# A nanobody against a Streptomycetaceae helix-turn-helix protein

The target was a helix-turn-helix domain-containing protein from Streptomycetaceae.

Target sequence: MPRTQQSPAQFVASGDWPDVELAEDAPPEAVVGLAFVLRLRGELAERSWSARELGRQAGVAHTTINRLLAGEVLPDVATIVRLEVALRIDLYPAGLWAELADKGE

Starting nanobody, numbered sequentially along the chain: QVQLVESGGGLVQPRGSLRLSCAASGFLFELATMSWYRQAPGKEREMVSTIRPAGGKTNYSDSVKGRFTISRDNAKNTVYLHMNSLKPEDTAVYYCNARYLGRNPWGQGTQVTVSS

Folding the sequences together gives this model.
């Protein structure tokens, strides 16, 4: 399994992660990964929390959080749940599948 | 379906101010780069300003720097163009544009006319 297909940041067409436009042919998981990162970054900024503080609150290693924020990996289900419970918000972009299923039009 | 609807255009005196709005629907607005373009009679459509999704990084054409401000409200799915110190050369149809997943939809435009 190629690591490049699991790294959203490898599909950037322009800009500086995560303030970017993804390549037209970016896989759906890269789009999901970008949306996740934008939401997570926004919430951390609102709370003035570091990755270390979030890691303490959610029981997730801060190095994992840093890699997620950098777009180097996708979160697994356990990580998504822990972060959402700790932050009391939705990080997974529910409903995005509908847009992605209609892609290319 | 994707829709972009501009509003706020009109007739304004030189050195006046105007705020344009573009209401967006049918896509995840938070993931899109939003832009304003304008087209004066007999001229090509030109970029006025852009605002990126994350961090809201902005860019402006040289002709509007310092006078225009782009902003976005992701909760309302709306992008704004605040235009100050308007000049007759700002007269144009202003178009809202989104770039999202290889799609590049346009609004139908709103007329701004600056005359004494």
């Amino acid at each position: 399994m190629p690591r490049t297909q699991q790294s959203p940041a490898q599909f950037v067409a322009s800009g500086d992660w995560p303030d970017v436009e993804l390549a037209e042919d970016a896989p759906p998981e890269a789009v999901v990964g970008l949306a996740f990162v934008l939401r997570l970054r926004g919430e951390l900024a609102e709370r003035s929390w570091s990755a270390r503080e979030l890691g303490r609150q959610a029981g997730v290693a801060h190095t994992t959080i840093n890699r997620l924020l950098a777009g180097e990996v996708l979160p697994d289900v356990a990580t998504i749940v822990r972060l959402e419970v700790a932050l009391r918000i939705d990080l997974y972009p529910a409903g995005l599948w509908a847009e992605l299923a209609d892609k290319g039009e | 379906q994707v829709q972009l609807v501009e509003s706020g255009g009109g007739l304004v005196q030189p050195r006046g101010s105007l705020r344009l709005s573009c209401a967006a629907s049918g896509f995840l607005f938070e993931l899109a780069t939003m832009s304003w373009y304008r087209q004066a009679p007999g001229k090509e459509r030109e970029m006025v300003s852009t605002i990126r999704p994350a961090g809201g990084k902005t860019n402006y054409s040289d002709s509007v720097k310092g006078r225009f401000t782009i902003s976005r409200d992701n909760a309302k799915n709306t992008v704004y163009l605040h235009m100050n110190s308007l000049k007759p050369e700002d007269t144009a149809v202003y178009y809202c544009n989104a770039r999202y997943l290889g799609r590049n939809p346009w609004g139908q435009g709103t007329q701004v006319t600056v005359s004494s």

Nothing was tested at the bench; all structures and effects on binding are a model's predictions.

## The binding loops and their target neighbours

Round 1 made Arg99Tyr/Leu101Thr in the nanobody's CDR3, and predicted affinity stayed about level. Tyrosine gave up arginine's salt bridge to target Glu21 but hydrogen-bonded to Glu24. Threonine stayed against target Val31 and added a backbone hydrogen bond with Lys103. Gains and losses may have cancelled.

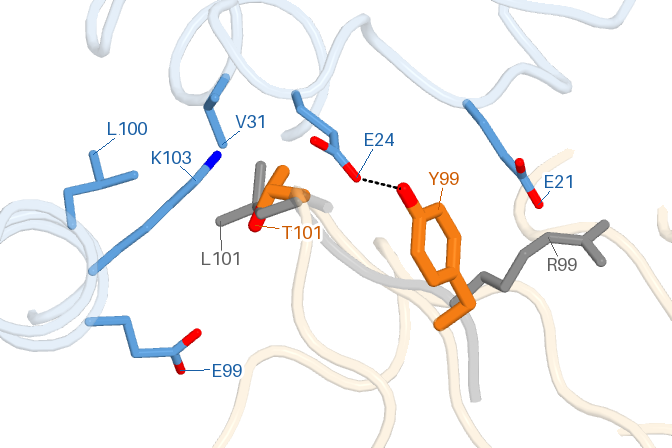
Arg99Tyr/Leu101Thr near target Glu21, Glu24 and Val31, with old side chains gray, new ones orange and target residues blue. In every panel, a dashed line is a polar contact in that particular model; a bond that most other predictions lack is treated as absent in the text.

With Leu31Tyr/Ala54Asp, in CDR1 and CDR2, the nanobody was less likely to bind, by the model, and no reliable pose emerged. Leu31 had rested against the target's helical Leu34 and Ala35, and Ala54 against Asp19 and Leu38. Tyrosine may have been too bulky, or the new aspartate repelled by Asp19.

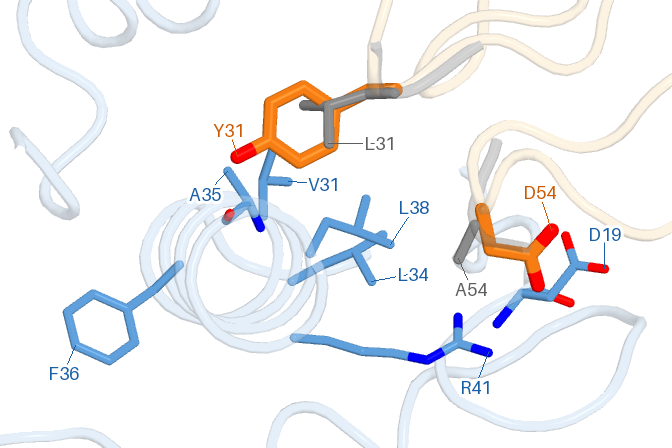
Leu31Tyr/Ala54Asp laid onto the earlier pose, near target Asp19, Leu34, Ala35 and Leu38.

Ala54Gly alone left predicted affinity essentially unchanged. Side-chain contact with target Asp19 and Leu38 gave way to a backbone hydrogen bond with Asp19, while binder Arg99 lost its packing against Glu21. The methyl group seemed dispensable.

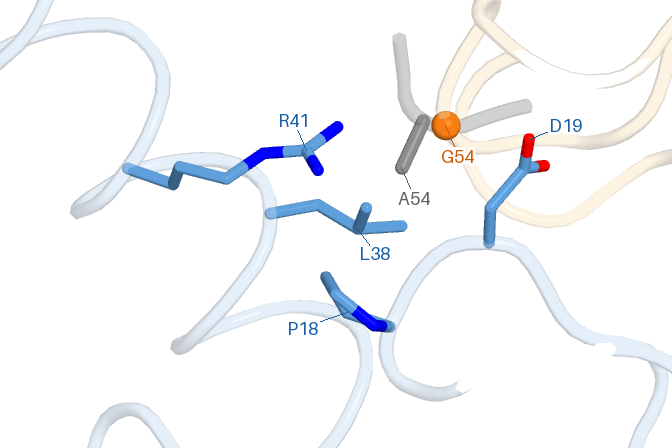
Ala54Gly beside target Asp19 and Leu38.

Round 4, Leu101Met, was expected neither to help nor to hurt. The flexible methionine kept leucine's contact with target Val31 and also reached Lys103, to no evident benefit. The starting design remained the current lead.

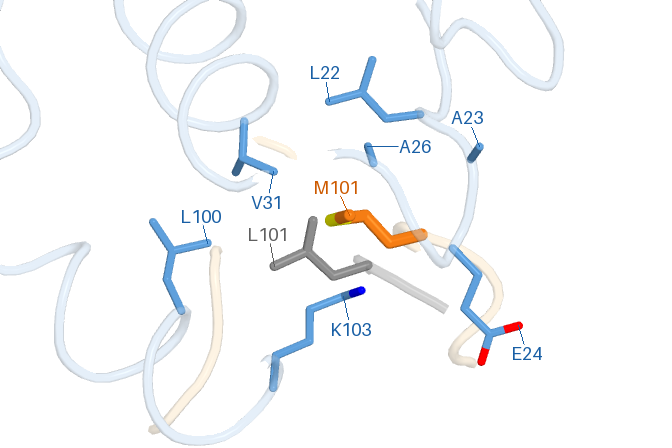
Leu101Met near target Val31 and Lys103.

Next came Arg52Lys/Gly55Thr in CDR2, and predicted affinity was higher. Lysine lay against target Asp19, as arginine had. Gly55 had made no stable contact, whereas threonine met Asp19 with both backbone and side-chain hydrogen bonds, and binder Ala54 gained a backbone bond there too. Threonine's hydroxyl suits an aspartate partner, though the substitutions were not tested separately. This became the current lead.

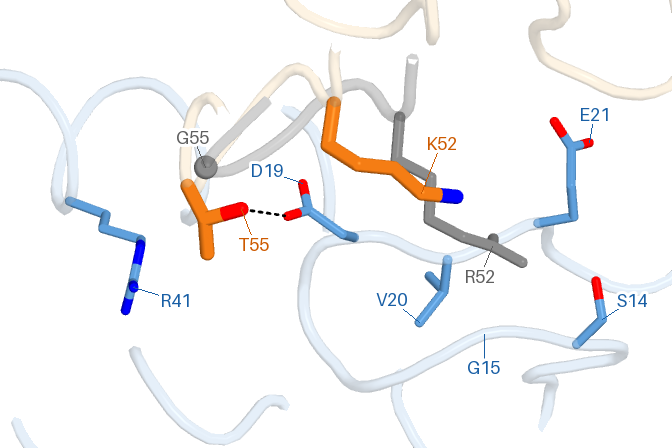
Arg52Lys/Gly55Thr around target Asp19.

## The hydrophobic patch and its edges

Leu31Ile/Leu101Val made binding more likely, by the model, and both were carried forward. In the current lead, Leu31 had touched only target Ala35; isoleucine reached Leu34, Ala35 and Leu38, suggesting a better fit to that nonpolar helix face. Valine preserved the contact with target Val31, and binder Gly102 gained a backbone hydrogen bond to Glu21.

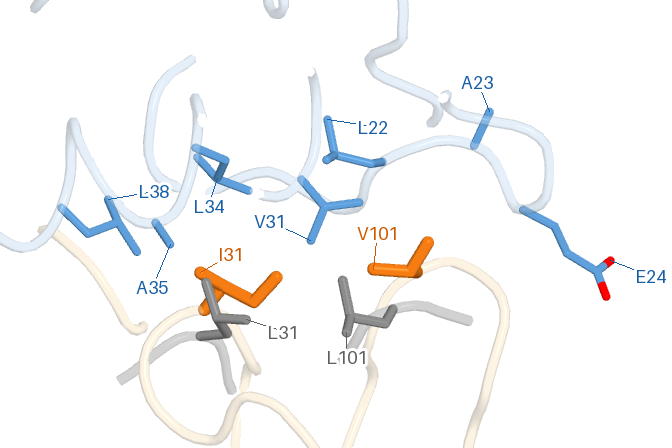
Leu31Ile/Leu101Val beside target Val31, Leu34, Ala35 and Leu38.

Round 7 tried Ala54Gly/Val101Leu, with little change in predicted affinity. Glycine kept the backbone bond to target Asp19 but shed alanine's packing against Pro18 and Asp19, while leucine touched Leu22 as well as Val31. Neither was adopted.

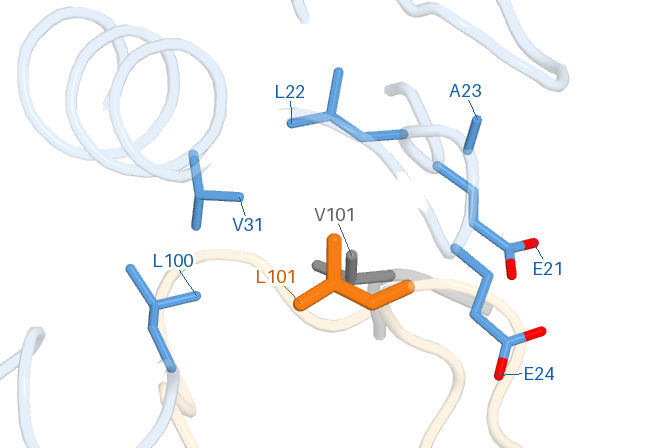
Val101Leu near target Leu22 and Val31.

Pro53Leu/Gly102Met, in CDR2 and CDR3, was expected to hurt badly. Leucine lost proline's contact with target Leu38, and methionine lost glycine's backbone bond to Glu21, only grazing Val31, Leu100 and Lys103. The pose shifted, taking binder Ile31 off Leu34 and Ala54 off Pro18. Proline's rigidity and glycine's freedom may each have helped shape their loops.

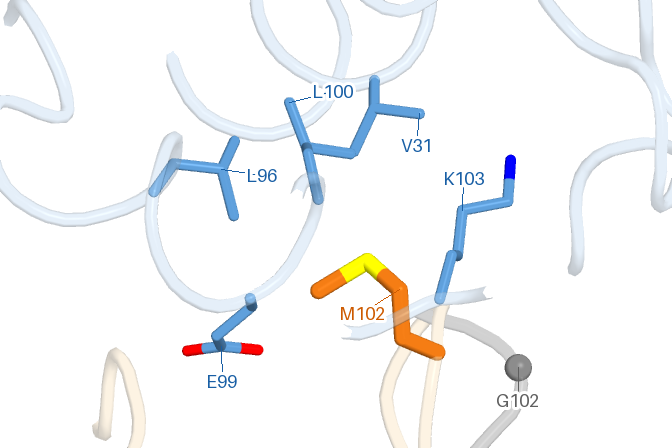
Gly102Met near target Val31, Leu100 and Lys103, with the old binder laid onto the new pose.

For Ala54Ile/Tyr100Ile, predicted affinity was much lower, and the model could not settle on a pose. Ala54 had fitted against target Pro18 and Asp19, whereas CDR3's Tyr100 only brushed Glu21 and Glu99. Crowding at binder position 54 was plausible, but the second substitution could also have contributed.

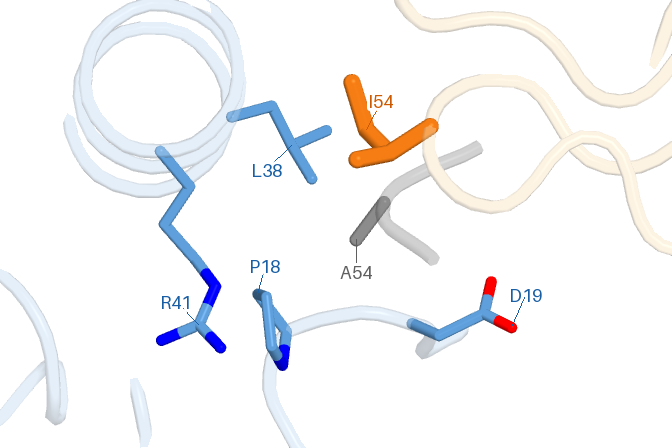
Ala54Ile near target Pro18, Asp19 and Leu38.

Round 10, Ile31Ala/Pro53Asp, left the nanobody far less likely to bind, by the model, again without a dependable pose. Both original residues had touched target Leu38, and Ile31 also covered Leu34 and Ala35. Shrinking one and charging the other probably left this hydrophobic patch poorly matched.

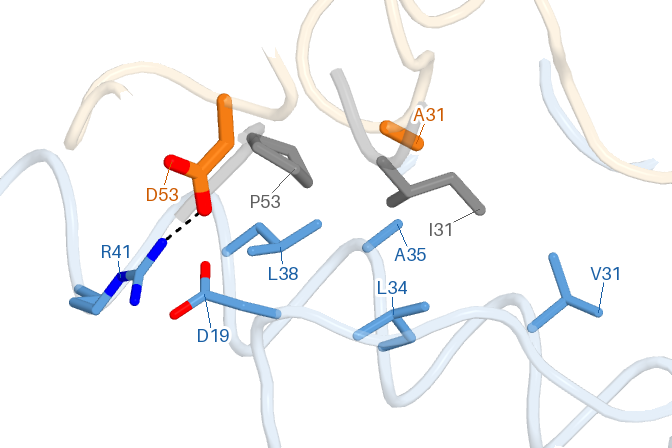
Ile31Ala/Pro53Asp near target Leu34, Ala35 and Leu38.

## Around the target's Arg39 and Glu99

Glu30Gln/Gly102Lys, in CDR1 and CDR3, lowered predicted affinity. Neutral glutamine still touched target Arg39 but could not keep glutamate's salt bridge. Lysine exchanged glycine's bond to target Glu21 for one to the Glu24 backbone, and brought its positive charge close to Lys103. Either electrostatic change could have been costly.

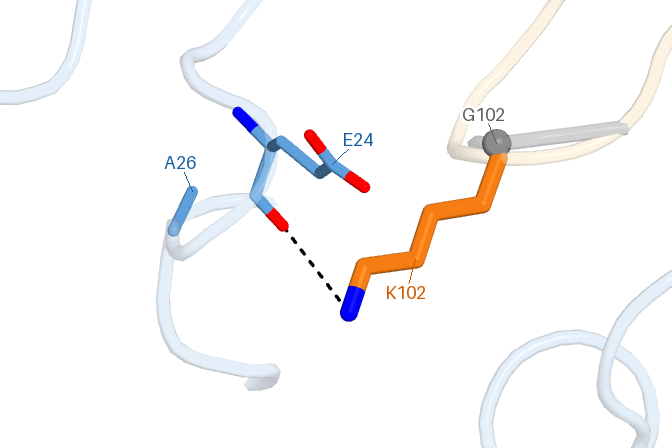
Gly102Lys near target Glu24 and Ala26, with the old binder laid onto the new pose.

The single CDR1 substitution Gly26Ser was expected to help, and it joined the current lead. Glycine had hardly reached target Glu99; serine hydrogen-bonded to it, as a small hydroxyl readily does with a carboxylate. Binder Val101 also gained contact with Glu24, and these gains apparently outweighed the loss of binder Leu28's backbone bond to Glu99.

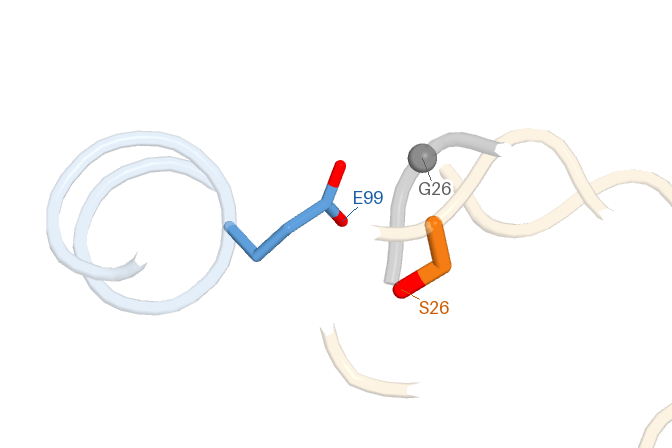
Gly26Ser beside target Glu99.

With Glu30Asp/Ala54Phe, predicted affinity fell sharply. Aspartate retained the salt bridge to target Arg39, and phenylalanine spread beyond alanine's Pro18 contact to lie against Asp19, Leu38 and Arg41. Across the interface, however, binder Val101 left Glu24 and Gly102 lost its bond to Glu21. The local contacts did not explain so large a drop; the ring or the shorter acid may have displaced CDR3.

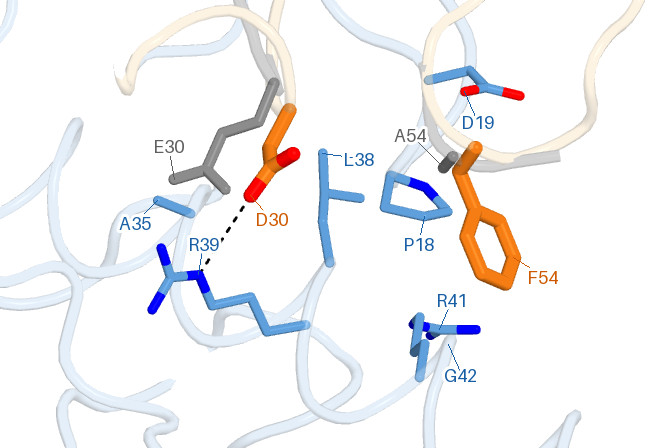
Glu30Asp/Ala54Phe near target Pro18, Asp19, Leu38, Arg39 and Arg41.

Round 14 brought Glu30Pro/Gly102Asn, which was expected to hurt severely. Proline touched target Arg39 but offered no charge to pair with it. Asparagine found no lasting partner in place of glycine's bond to Glu21, and binder Val101 lost Glu24. Polar links in both CDR1 and CDR3 had gone, so neither substitution could be singled out.

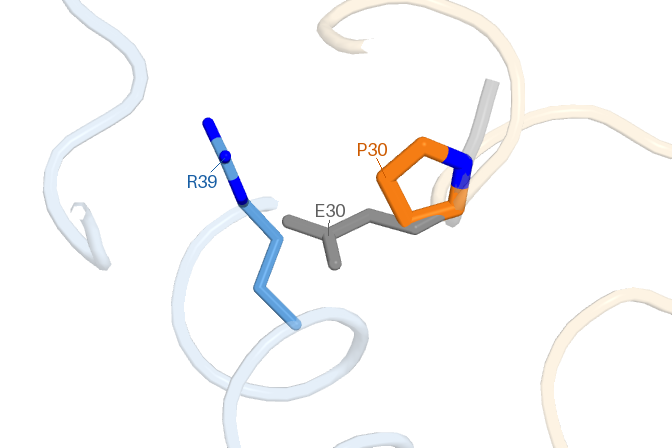
Glu30Pro beside target Arg39, with the old binder laid onto the new pose.

## The target's Leu96 and Leu22 regions

By the model, Phe27Pro/Tyr100His made the nanobody more likely to bind, and it became the current lead. In CDR1, proline contacted target Leu96 and Glu99, where phenylalanine had met Gly95 and Glu99. In CDR3, tyrosine had only skimmed Glu21, whereas histidine's backbone bonded to that of target Leu22, and binder Val101 moved from Glu24 to Leu22. Better seating of either loop might have accounted for the gain.

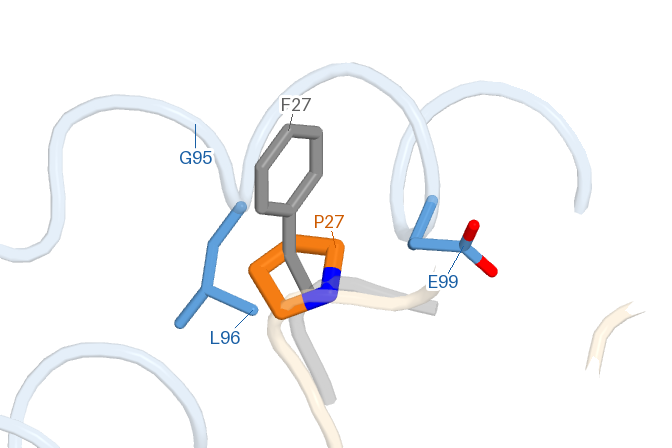
Phe27Pro near target Gly95, Leu96 and Glu99.

Pro27Phe/Leu28Ile/Lys52Arg/Val101Leu gave a much lower predicted affinity. Phenylalanine traded target Glu99 for Gly95, isoleucine lost Leu96, and leucine lost Leu22, although arginine added a bond to the Asp19 backbone. Binder Pro53 also came off Leu38, and His100 and Gly102 lost their backbone pairing with Leu22. All three loops seemed to have loosened.

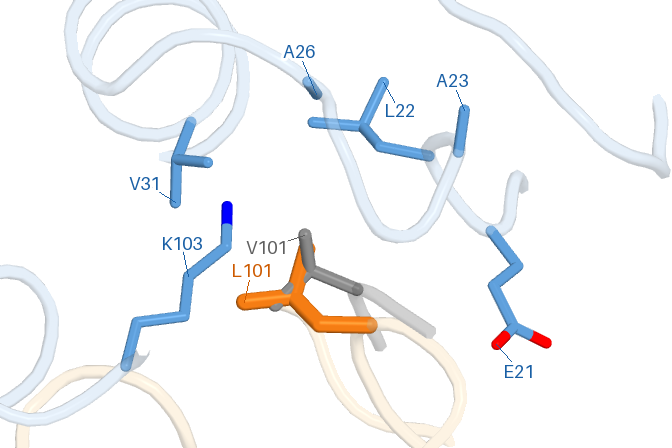
Val101Leu near target Glu21, Leu22 and Val31.

Round 17 combined Leu28Ile/Ala54Gly/His100Phe/Val101Leu; predicted affinity rose, and the substitutions were kept. Here isoleucine held both target Leu96 and Glu99, as leucine had. Glycine preserved the bond to Asp19, while binder Thr55 took over the contact with Pro18. Phenylalanine made only glancing contact, and the backbone pairing with Leu22 disappeared, but Leu101 covered Leu22 and Val31 and added a backbone bond to Glu21. Leu28Ile and Val101Leu had also appeared in the previous round, so their value probably depended on their neighbours.

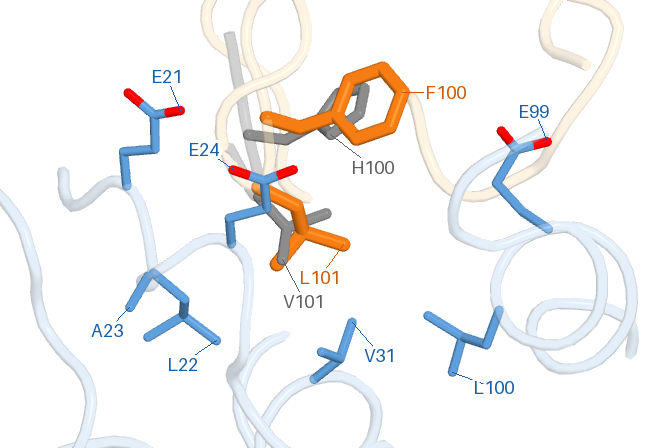
His100Phe/Val101Leu near target Glu21, Leu22, Val31 and Glu99.

## What this target wants

The round 17 design was the best overall, with a confidently modelled interface and a predicted affinity far above the starting design's. It carried Gly26Ser/Phe27Pro/Leu28Ile/Leu31Ile/Arg52Lys/Ala54Gly/Gly55Thr/Tyr100Phe.

Final sequence: QVQLVESGGGLVQPRGSLRLSCAASSPIFEIATMSWYRQAPGKEREMVSTIKPGTGKTNYSDSVKGRFTISRDNAKNTVYLHMNSLKPEDTAVYYCNARFLGRNPWGQGTQVTVSS

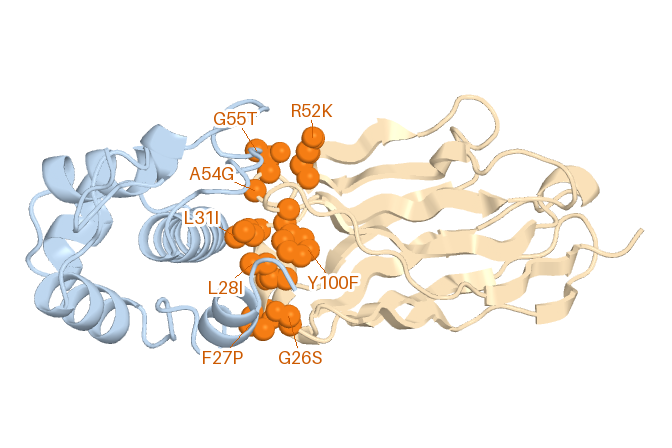
The whole final complex, with the target pale blue, the binder pale orange and side chains that differ from the start as orange spheres.

The predictions favored compact nonpolar side chains against the target's helices: binder Ile31 at Leu34 and Ala35, Pro53 at Leu38, and Pro27 and Ile28 at Leu96. Binder position 101, facing target Val31 and Leu22, was more forgiving, accepting leucine, valine, methionine or threonine.

Around that core, they favored polar partners. Binder Thr55 hydrogen-bonded to target Asp19, with Lys52 alongside, and the backbone of Leu101 and Gly102 bonded to Glu21. Binder Glu30, Arg99 and Arg103 formed salt bridges with target Arg39, Glu21 and Glu99, respectively. Ser26 was the only substitution predicted to help on its own, although its bond to Glu99 was not evident in the final model.

The predictions argued against anything larger than alanine at binder position 54, against tyrosine or alanine at 31, and against replacing Glu30, Pro53 or Gly102. Those warnings all came from paired substitutions, so they marked positions to treat cautiously without establishing the cost of any one change.